Designing a minibinder against 3-methyl-2-oxobutanoate hydroxymethyltransferase

An arginine sits at the very end of the target chain, placing its positive charge in a binding site that also holds several lysines and a hydrophobic patch. The target is 3-methyl-2-oxobutanoate hydroxymethyltransferase from Cytophagales, and its designed partner was a minibinder of 94 residues. All structures and binding outcomes here were predicted by a computer model's assessment of the interface, and none was measured.

Target sequence: MKKIFFVFIFTIGFSKTTFAQTEEAQIKKTIETFFEGMYKRDTILLKSVLHKDCSLNSVNIKPNQAASQKSESMAGFLKSISSIPANVALEERLMGHKIQIDEALAIDWTPYEFYVNQKLSHQGTNVFTLTKTENTWKIFAIIDTRKR

Starting binder: EEIHIDVSGDVTVIFKGYRVEFTKDPEDNELRVRIYNKDGEEVADVTIYDDDLDGVLPFLFFNKKGNLQIFIVLDDGWALITVDEDDNVTAKKF

Modelled complex:
């Protein structure tokens, strides 16, 4: 008869680690929901995770040329996503997350590959900037590099 | 069903009775798309500006309404050309 009383000592350093893991999980879920909205052409779902003042920018990288930058309005982005025919499959493959959090501010650095109908279109890195409003993380800026 | 095309040069595609010609003009950064219907008549002559023609990816398919659609991934966005059964053509860039 073995009576082993293990007192669960899960509280040492636990609250700080649990807080960071909980916030990171929420941030990843916000980003996953953003891509789900893109794949489904669901502009309601997209708006649910985008801050109303979210900025959208891209940095185009081409061999032997200076990098170029482009900005896109949220209305233009939503219109362009909703215009993609249902027969076109979109897939963004994220190669990891590097998340840093300061209170109601977060960034997520995500290397990626973007596919259209299983053909590589471009690749690069996303930088998501998120803000926490009313206990919910929303995307406040997206800047990516695009390389072909 | 869909077809994707590698437009490394000038390409002509026969797709379910349509003939679609892709012509690159890299000096002017233009992609020309000419579409001929099943009777051989030219129904579209669309020119699309793009900063990097080497990255252009066109996909051809019919939608549920039976319209020919040409979805073209561009360096900065995409274009969609639609030809309906009455040969009415729309072309939009996003």
């Amino acid at each position: 008869m073995k009576k082993i009383f293990f007192v669960f000592i899960f509280t040492i350093g636990f609250s700080k680690t649990t807080f960071a893991q909980t916030e990171e999980a929420q941030i990843k879920k916000t980003i996953e929901t953003f891509f789900e909205g893109m794949y489904k052409r669901d502009t309601i779902l997209l708006k649910s995770v985008l801050h109303k003042d979210c900025s959208l920018n891209s940095v185009n990288i081409k061999p032997n040329q200076a990098a170029s930058q482009k900005s896109e309005s949220m209305a233009g982005f939503l219109k362009s996503i909703s215009s993609i025919p249902a027969n076109v499959a979109l897939e963004e493959r994220l190669m990891g997350h590097k998340i840093q959090i300061d209170e109601a501010l977060a960034i997520d650095w995500t290397p990626y590959e973007f596919y259209v109908n299983q053909k590589l279109s471009h690749q690069g890195t996303n930088v998501f900037t998120l803000t926490k409003t009313e206990n919910t993380w929303k995307i406040f800026a997206i800047i990516d590099t695009r390389k072909r | 069903e869909e077809i994707h095309i590698d437009v490394s040069g000038d390409v002509t595609v026969i797709f379910k009775g349509y003939r679609v010609e892709f012509t690159k003009d890299p000096e002017d950064n233009e992609l020309r798309v000419r579409i001929y219907n099943k009777d051989g008549e030219e129904v579209a002559d669309v020119t699309i500006y793009d900063d990097d023609l080497d990255g252009v990816l066109p996909f051809l398919f019919f939608n549920k309404k039976g319209n020919l659609q040409i979805f073209i991934v561009l360096d900065d966005g995409w274009a969609l050309i639609t030809v309906d059964e009455d040969d009415n053509v729309t072309a939009k860039k996003f």

In the starting model, the binder's strands laid mostly aromatic side chains against the target's Ile84, Pro85, Val88 and Val116, while its acidic loops met the target's Lys62, Lys70 and Arg148. A script made each candidate by mutating the best design so far, called the template.

The first candidate, D75E, lengthened a binder loop aspartate that formed salt bridges with the target's Lys62 and Arg148, plus a backbone hydrogen bond to that arginine. Predicted binding was stronger, and this became the template. Glu75 kept the Lys62 bridge and lay against the target's Asn60, while the binder's Asp50 picked up Arg148. The longer reach may have distributed the charges better, even though the binder's Leu74 lost a backbone hydrogen bond and its Asp76 a salt bridge.

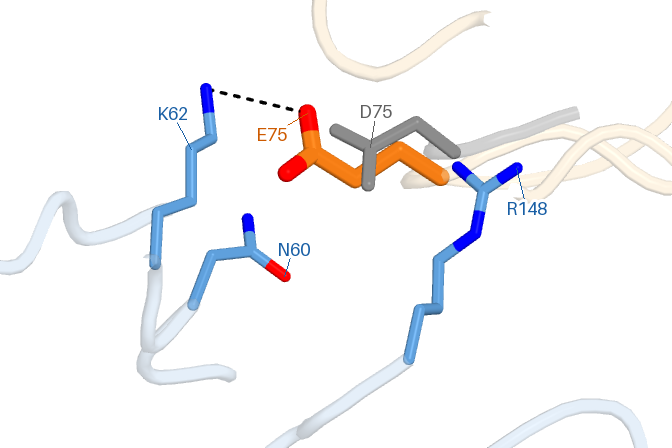
D75E, with the old side chain in gray, the new one in orange and the target's Asn60, Lys62 and Arg148 in blue. Each close-up shows one of several predicted models, with close polar atoms joined by dashes; the description keeps to bonds found in a majority of the models.

H4T replaced a binder loop histidine that rested on the target's Lys119. The prediction hardly moved, so the template stayed. Threonine only grazed the lysine, and the binder's Phe59 lost touch with it too, suggesting that packing on Lys119 contributed little.

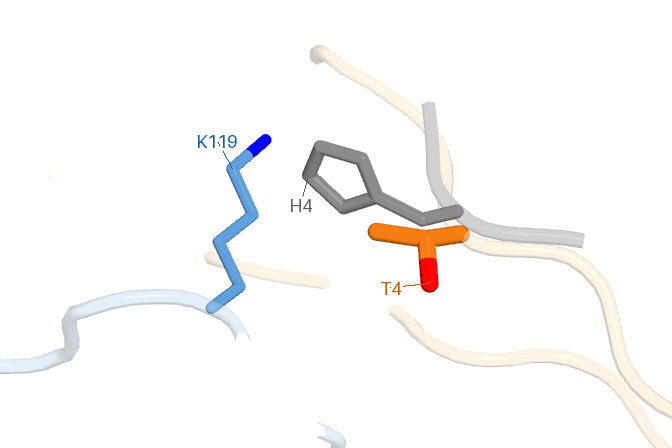
H4T beside the target's Lys119.

F61Y+Q69L changed neighboring binder strands, where Phe61 touched the target's Pro85, Asn87 and Val88, and Gln69 touched the same proline. The pair underperformed in silico and was dropped. Tyr61 kept the old ring's partners, whereas Leu69 made no lasting contact. An awkwardly placed hydroxyl or the lost glutamine packing could be responsible, but the two cannot be separated.

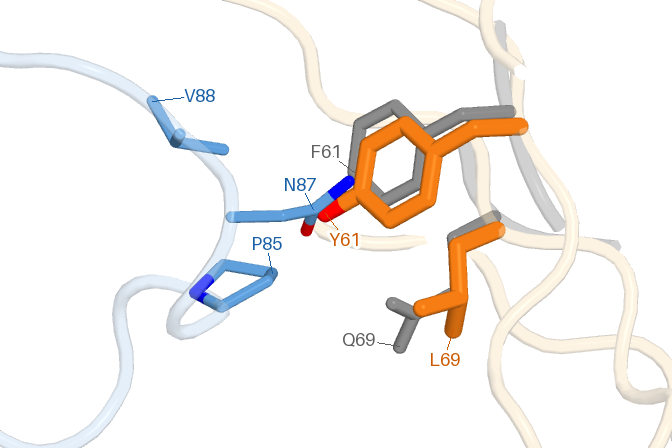
F61Y+Q69L with the target's Pro85, Asn87 and Val88.

D50Q removed the charge from the binder loop aspartate now paired with the target's Arg148. Predicted binding was about the same, and the mutation was not kept. Gln50 found no stable partner, and the binder's Gly55 lost its backbone hydrogen bond to the arginine. The binder's Asp52 also bridged to Arg148 in the template, which may have cushioned the change.

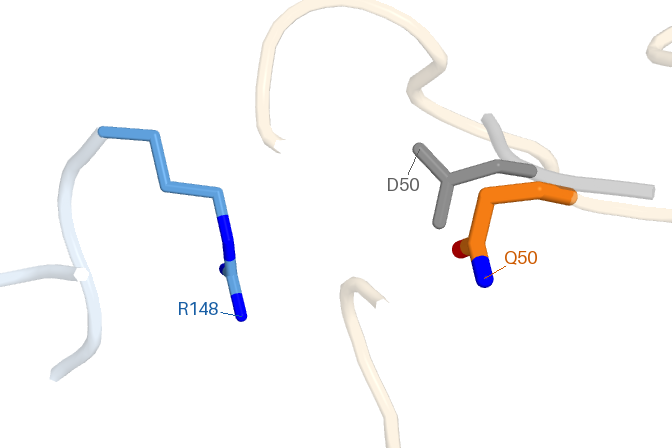
D50Q near the target's Arg148.

Next, F71W enlarged a binder strand phenylalanine that sat against the target's Ile84, Pro85 and Val88. The result was a large predicted loss, and phenylalanine stayed. The model could not place this binder reliably, so there were no new contacts to read. Plausibly, tryptophan's double ring was too bulky for the space.

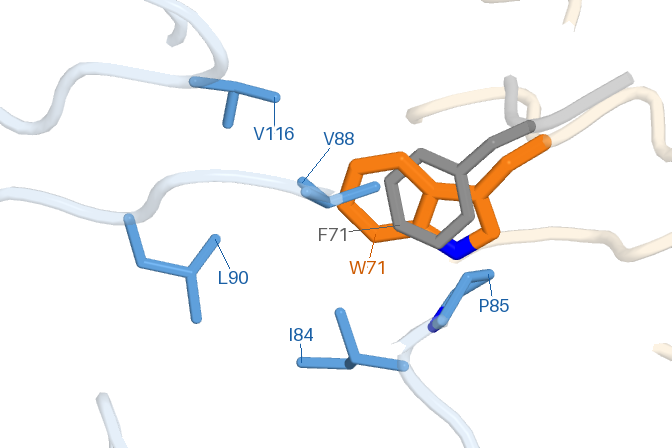
F71W among the target's Ile84, Pro85, Val88, Leu90 and Val116.

D52E extended a binder loop aspartate that held the target's Arg148 through packing, a salt bridge and a backbone hydrogen bond. The predicted effect was neutral, leaving the template in place. Glu52 turned to the target's Lys62, and the binder's Asp50 and Gly55 also let go of Arg148. One arrangement of charge pairs seems to have substituted for another.

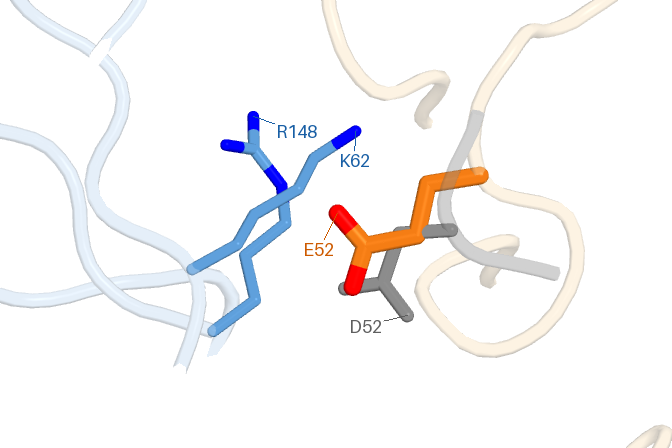
D52E with the target's Lys62 and Arg148.

F71L put a smaller, branched side chain in place of the binder ring covering the target's Ile84, Pro85 and Val88. This candidate roughly matched the template in silico and was not adopted. Leu71 reached only Val88, but the binder's Trp78 gained contact with the target's Phe114 and Val116. Such repacking may explain why the position accepted a smaller residue more readily than a larger one.

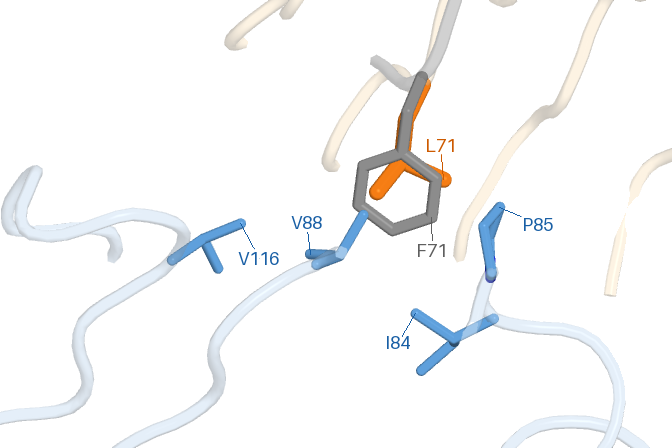
F71L with the target's Ile84, Pro85, Val88 and Val116.

L57E introduced an acid where a binder strand leucine lay against the target's Lys119 and Ser121. Predicted binding was weaker, so leucine remained. Glu57 formed a salt bridge with Lys119 but left Ser121, and the binder's Phe59 slipped off the lysine. The new charge pair probably did not repay the cost of stripping water from a carboxylate.

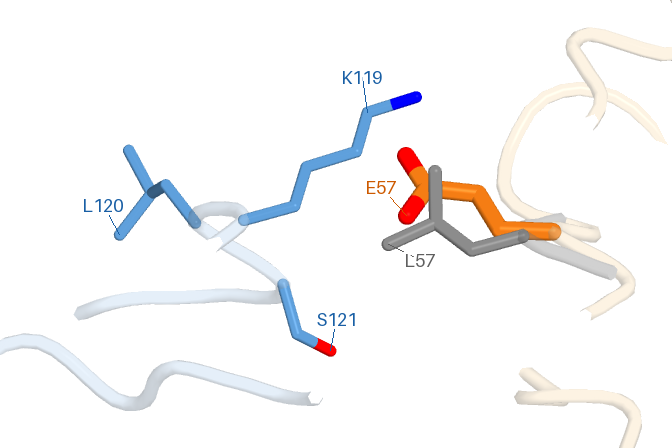
L57E alongside the target's Lys119, Leu120 and Ser121.

Along the same binder strand, F59V shrank a phenylalanine spanning the target's Val116, Asn117 and Lys119. The candidate was expected to be a much weaker binder and was discarded. Val59 merely brushed Asn117, and the binder's Leu57 came away from the target's Ser121. Valine suits a strand, but it was apparently too short to cover this surface.

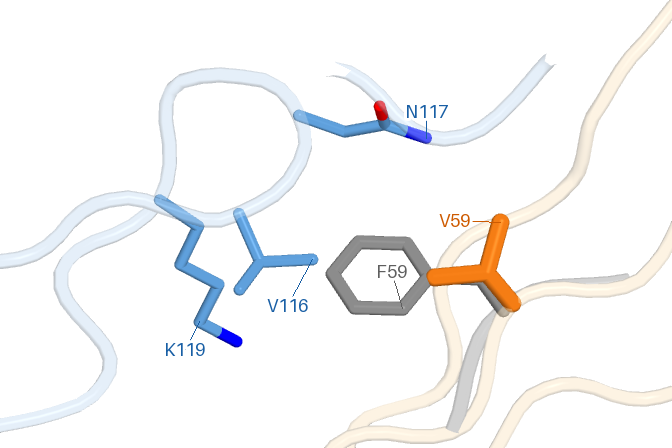
F59V facing the target's Val116, Asn117 and Lys119.

D76N+W78F paired a loop mutation with a strand mutation. The binder's Asp76 hydrogen-bonded to the target's Asn60 and leaned on its Lys70, while the binder's Trp78 touched the target's Ser80 and Ile84. Together they gave a predicted gain and entered the template. Asn76 preserved the aspartate's contacts, Phe78 retained Ile84 alone, and the binder's Phe94 now reached that isoleucine too. A smaller ring may have let its neighbor settle in, although either mutation could account for the gain.

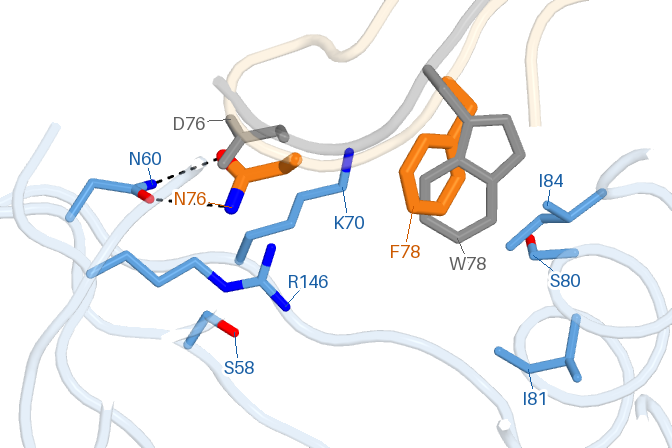
D76N+W78F with target residues including Asn60, Lys70, Ser80 and Ile84.

E41K reversed the charge of a binder loop residue with no persistent target contact. Predicted binding was essentially unchanged, and so was the template. Lys41 also stayed clear of the target, presumably too distant for its charge to matter.

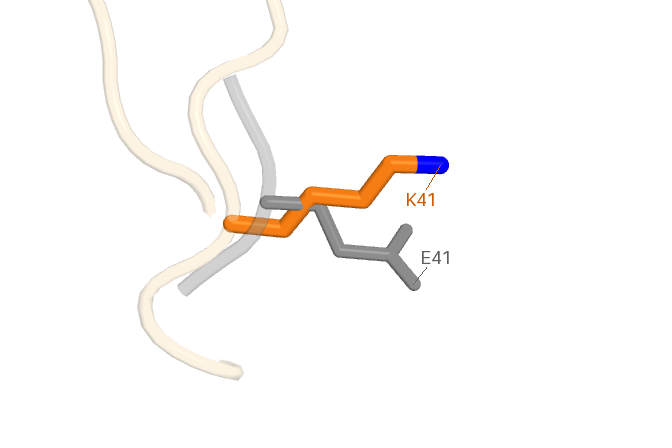
E41K, with no target residue near enough to draw.

H4T+F59V combined two earlier mutations, at the binder histidine touching the target's Lys119 and the ring lying across the target's Val116, Asn117 and Lys119. The predicted effect was negative, and neither was kept. Thr4 still met the lysine, but Val59 only skimmed Val116 and Asn117, and the binder's Asp52 lost its bridge to the target's Arg148. Given the single mutations, the missing ring was the likelier cause.

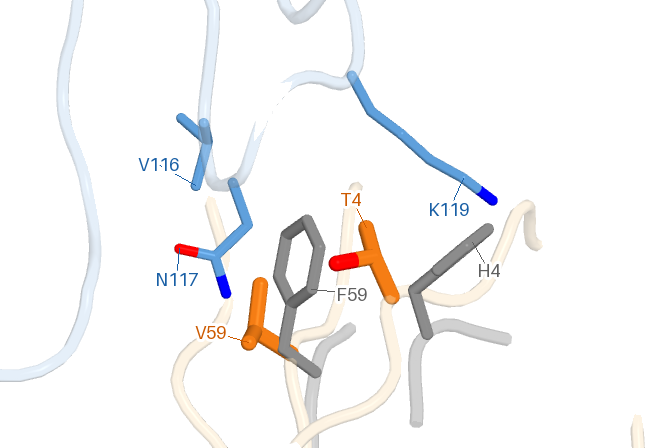
H4T+F59V beside the target's Val116, Asn117 and Lys119.

I70V+V73Q altered one binder strand at Ile70, which had no regular target partner, and Val73, which packed against the target's Val116. It underperformed by a wide margin in silico and was set aside. Val70 remained out of contact, while Gln73 left Val116 to hydrogen-bond with the target's Ser121. The binder's Gly55 also lost its bond to the target's Arg148. A polar amide at a hydrophobic contact is a plausible cause, but an effect of I70V on the fold cannot be excluded.

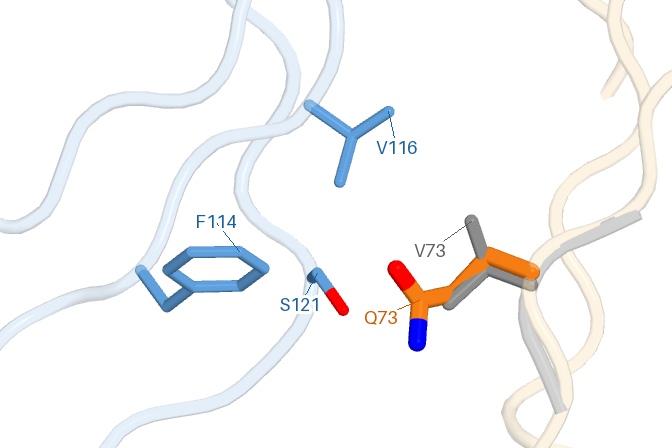
V73Q with the target's Phe114, Val116 and Ser121.

E2V replaced a binder loop glutamate that both touched and hydrogen-bonded to the target's Asn117. This candidate outperformed the template in silico and took its place. Val2 kept the packing without the hydrogen bond. The contacts do not explain the gain, though an uncharged side chain may be easier to tuck against the target.

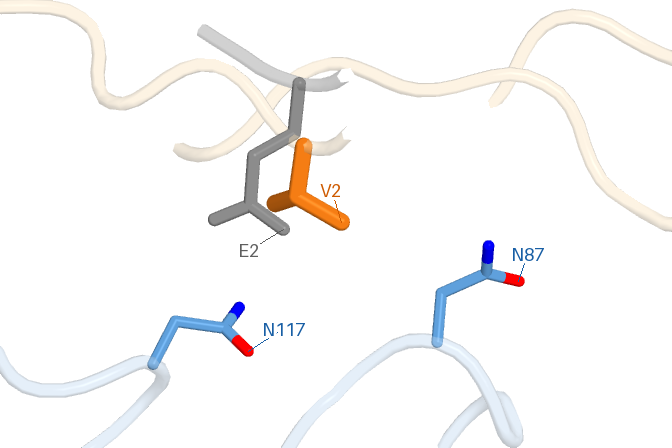
E2V near the target's Asn87 and Asn117.

H4T+V73Q changed the binder residues resting on the target's Lys119 and Val116, respectively. Predicted binding was far weaker, and the template stood. Thr4 held on to the lysine, while Gln73 again bonded to the target's Ser121, which the binder's Leu57 no longer touched. The binder's Glu75 lost a backbone hydrogen bond to the target's Arg146. Since H4T alone had been neutral, suspicion fell on V73Q, although it was never tested by itself.

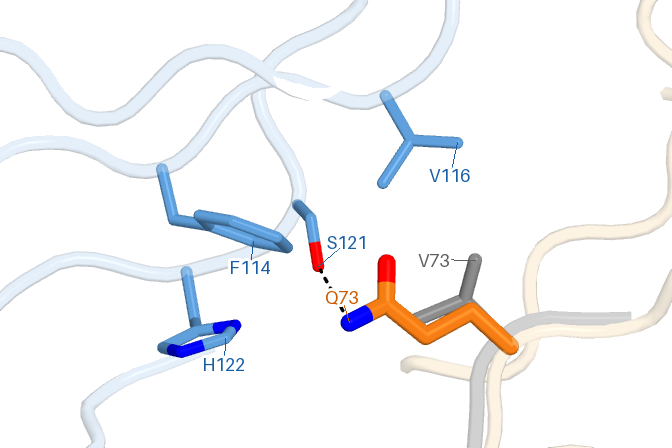
V73Q among the target's Phe114, Val116, Ser121 and His122.

F59V+K93R replaced the binder ring over the target's Val116, Asn117 and Lys119, along with a binder strand lysine that made no consistent contact. A predicted loss followed, and the pair was rejected. Arg93 found no partner, Val59 scarcely reached Val116, and the binder's Val73 lost that contact as well. The binder's His4 engaged Asn117, apparently without making up for the thinner packing.

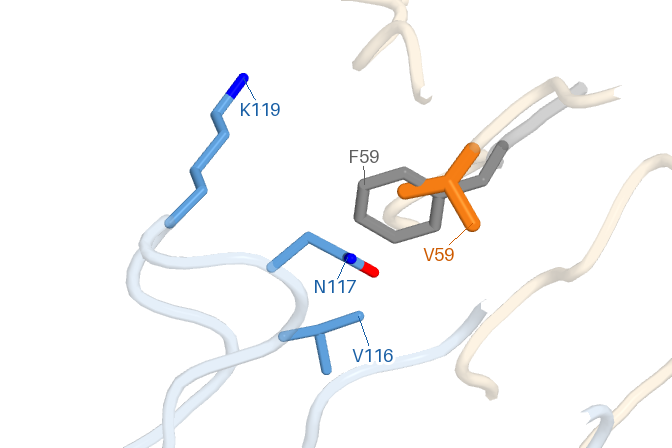
F59V against the target's Val116, Asn117 and Lys119.

F59V was then made alone on the current template, where the binder's Phe59 still covered the target's Val116, Asn117 and Lys119. It was expected to be a weaker binder, by less than on the earlier template, and was not retained. Val59 made only glancing contact with Val116 and Asn117. The binder's His4 hydrogen-bonded to the backbone of both, which may have softened the loss.

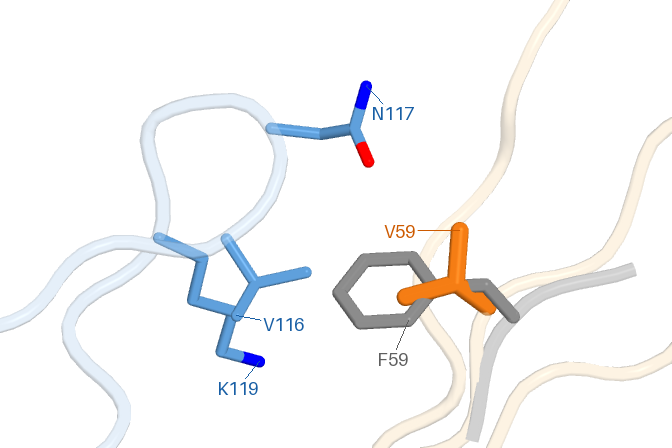
F59V with the target's Val116, Asn117 and Lys119.

The best design overall carried E2V+D75E+D76N+W78F. Its predicted binding was far stronger than that of the starting binder, and its interface was modelled with confidence.

Final binder: EVIHIDVSGDVTVIFKGYRVEFTKDPEDNELRVRIYNKDGEEVADVTIYDDDLDGVLPFLFFNKKGNLQIFIVLENGFALITVDEDDNVTAKKF

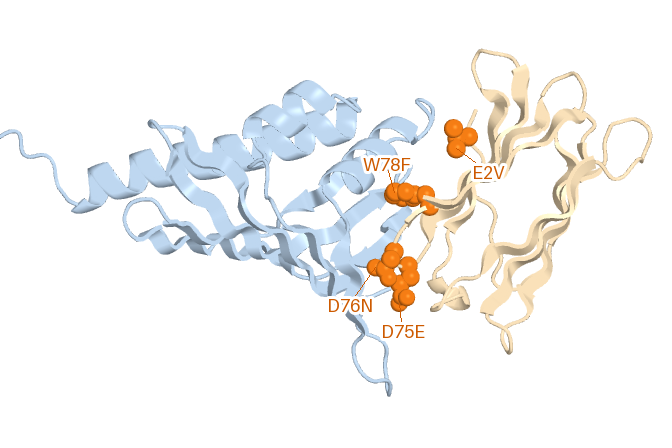
The final complex, with the target in pale blue, the binder in pale orange and the mutated side chains as orange spheres.

Against this target, the predictions favored closely fitted hydrophobic side chains on the binder's strands. The clearest need was the binder's Phe59, across the target's Val116, Asn117 and Lys119, with nonpolar binder residues at 57 and 73 nearby. The binder's Phe61, Phe71, Phe78, Leu80 and Phe94 covered the target patch around Ile84, Pro85 and Val88, and position 71 accepted leucine as well.

In the binder's loops, the predictions favored Glu75 reaching the target's Lys62, and Val2 against the target's Asn117. The binder's Asn76, beside the target's Asn60, was favored together with Phe78. Binder acids at 50 and 52 paired with the target's Arg148, though each tolerated a change. The things to avoid were tryptophan at binder position 71, valine at 59, glutamate at 57, the F61Y+Q69L pair and probably glutamine at 73. On these strands, a new salt bridge or hydrogen bond did not make up for lost hydrophobic packing in predicted binding.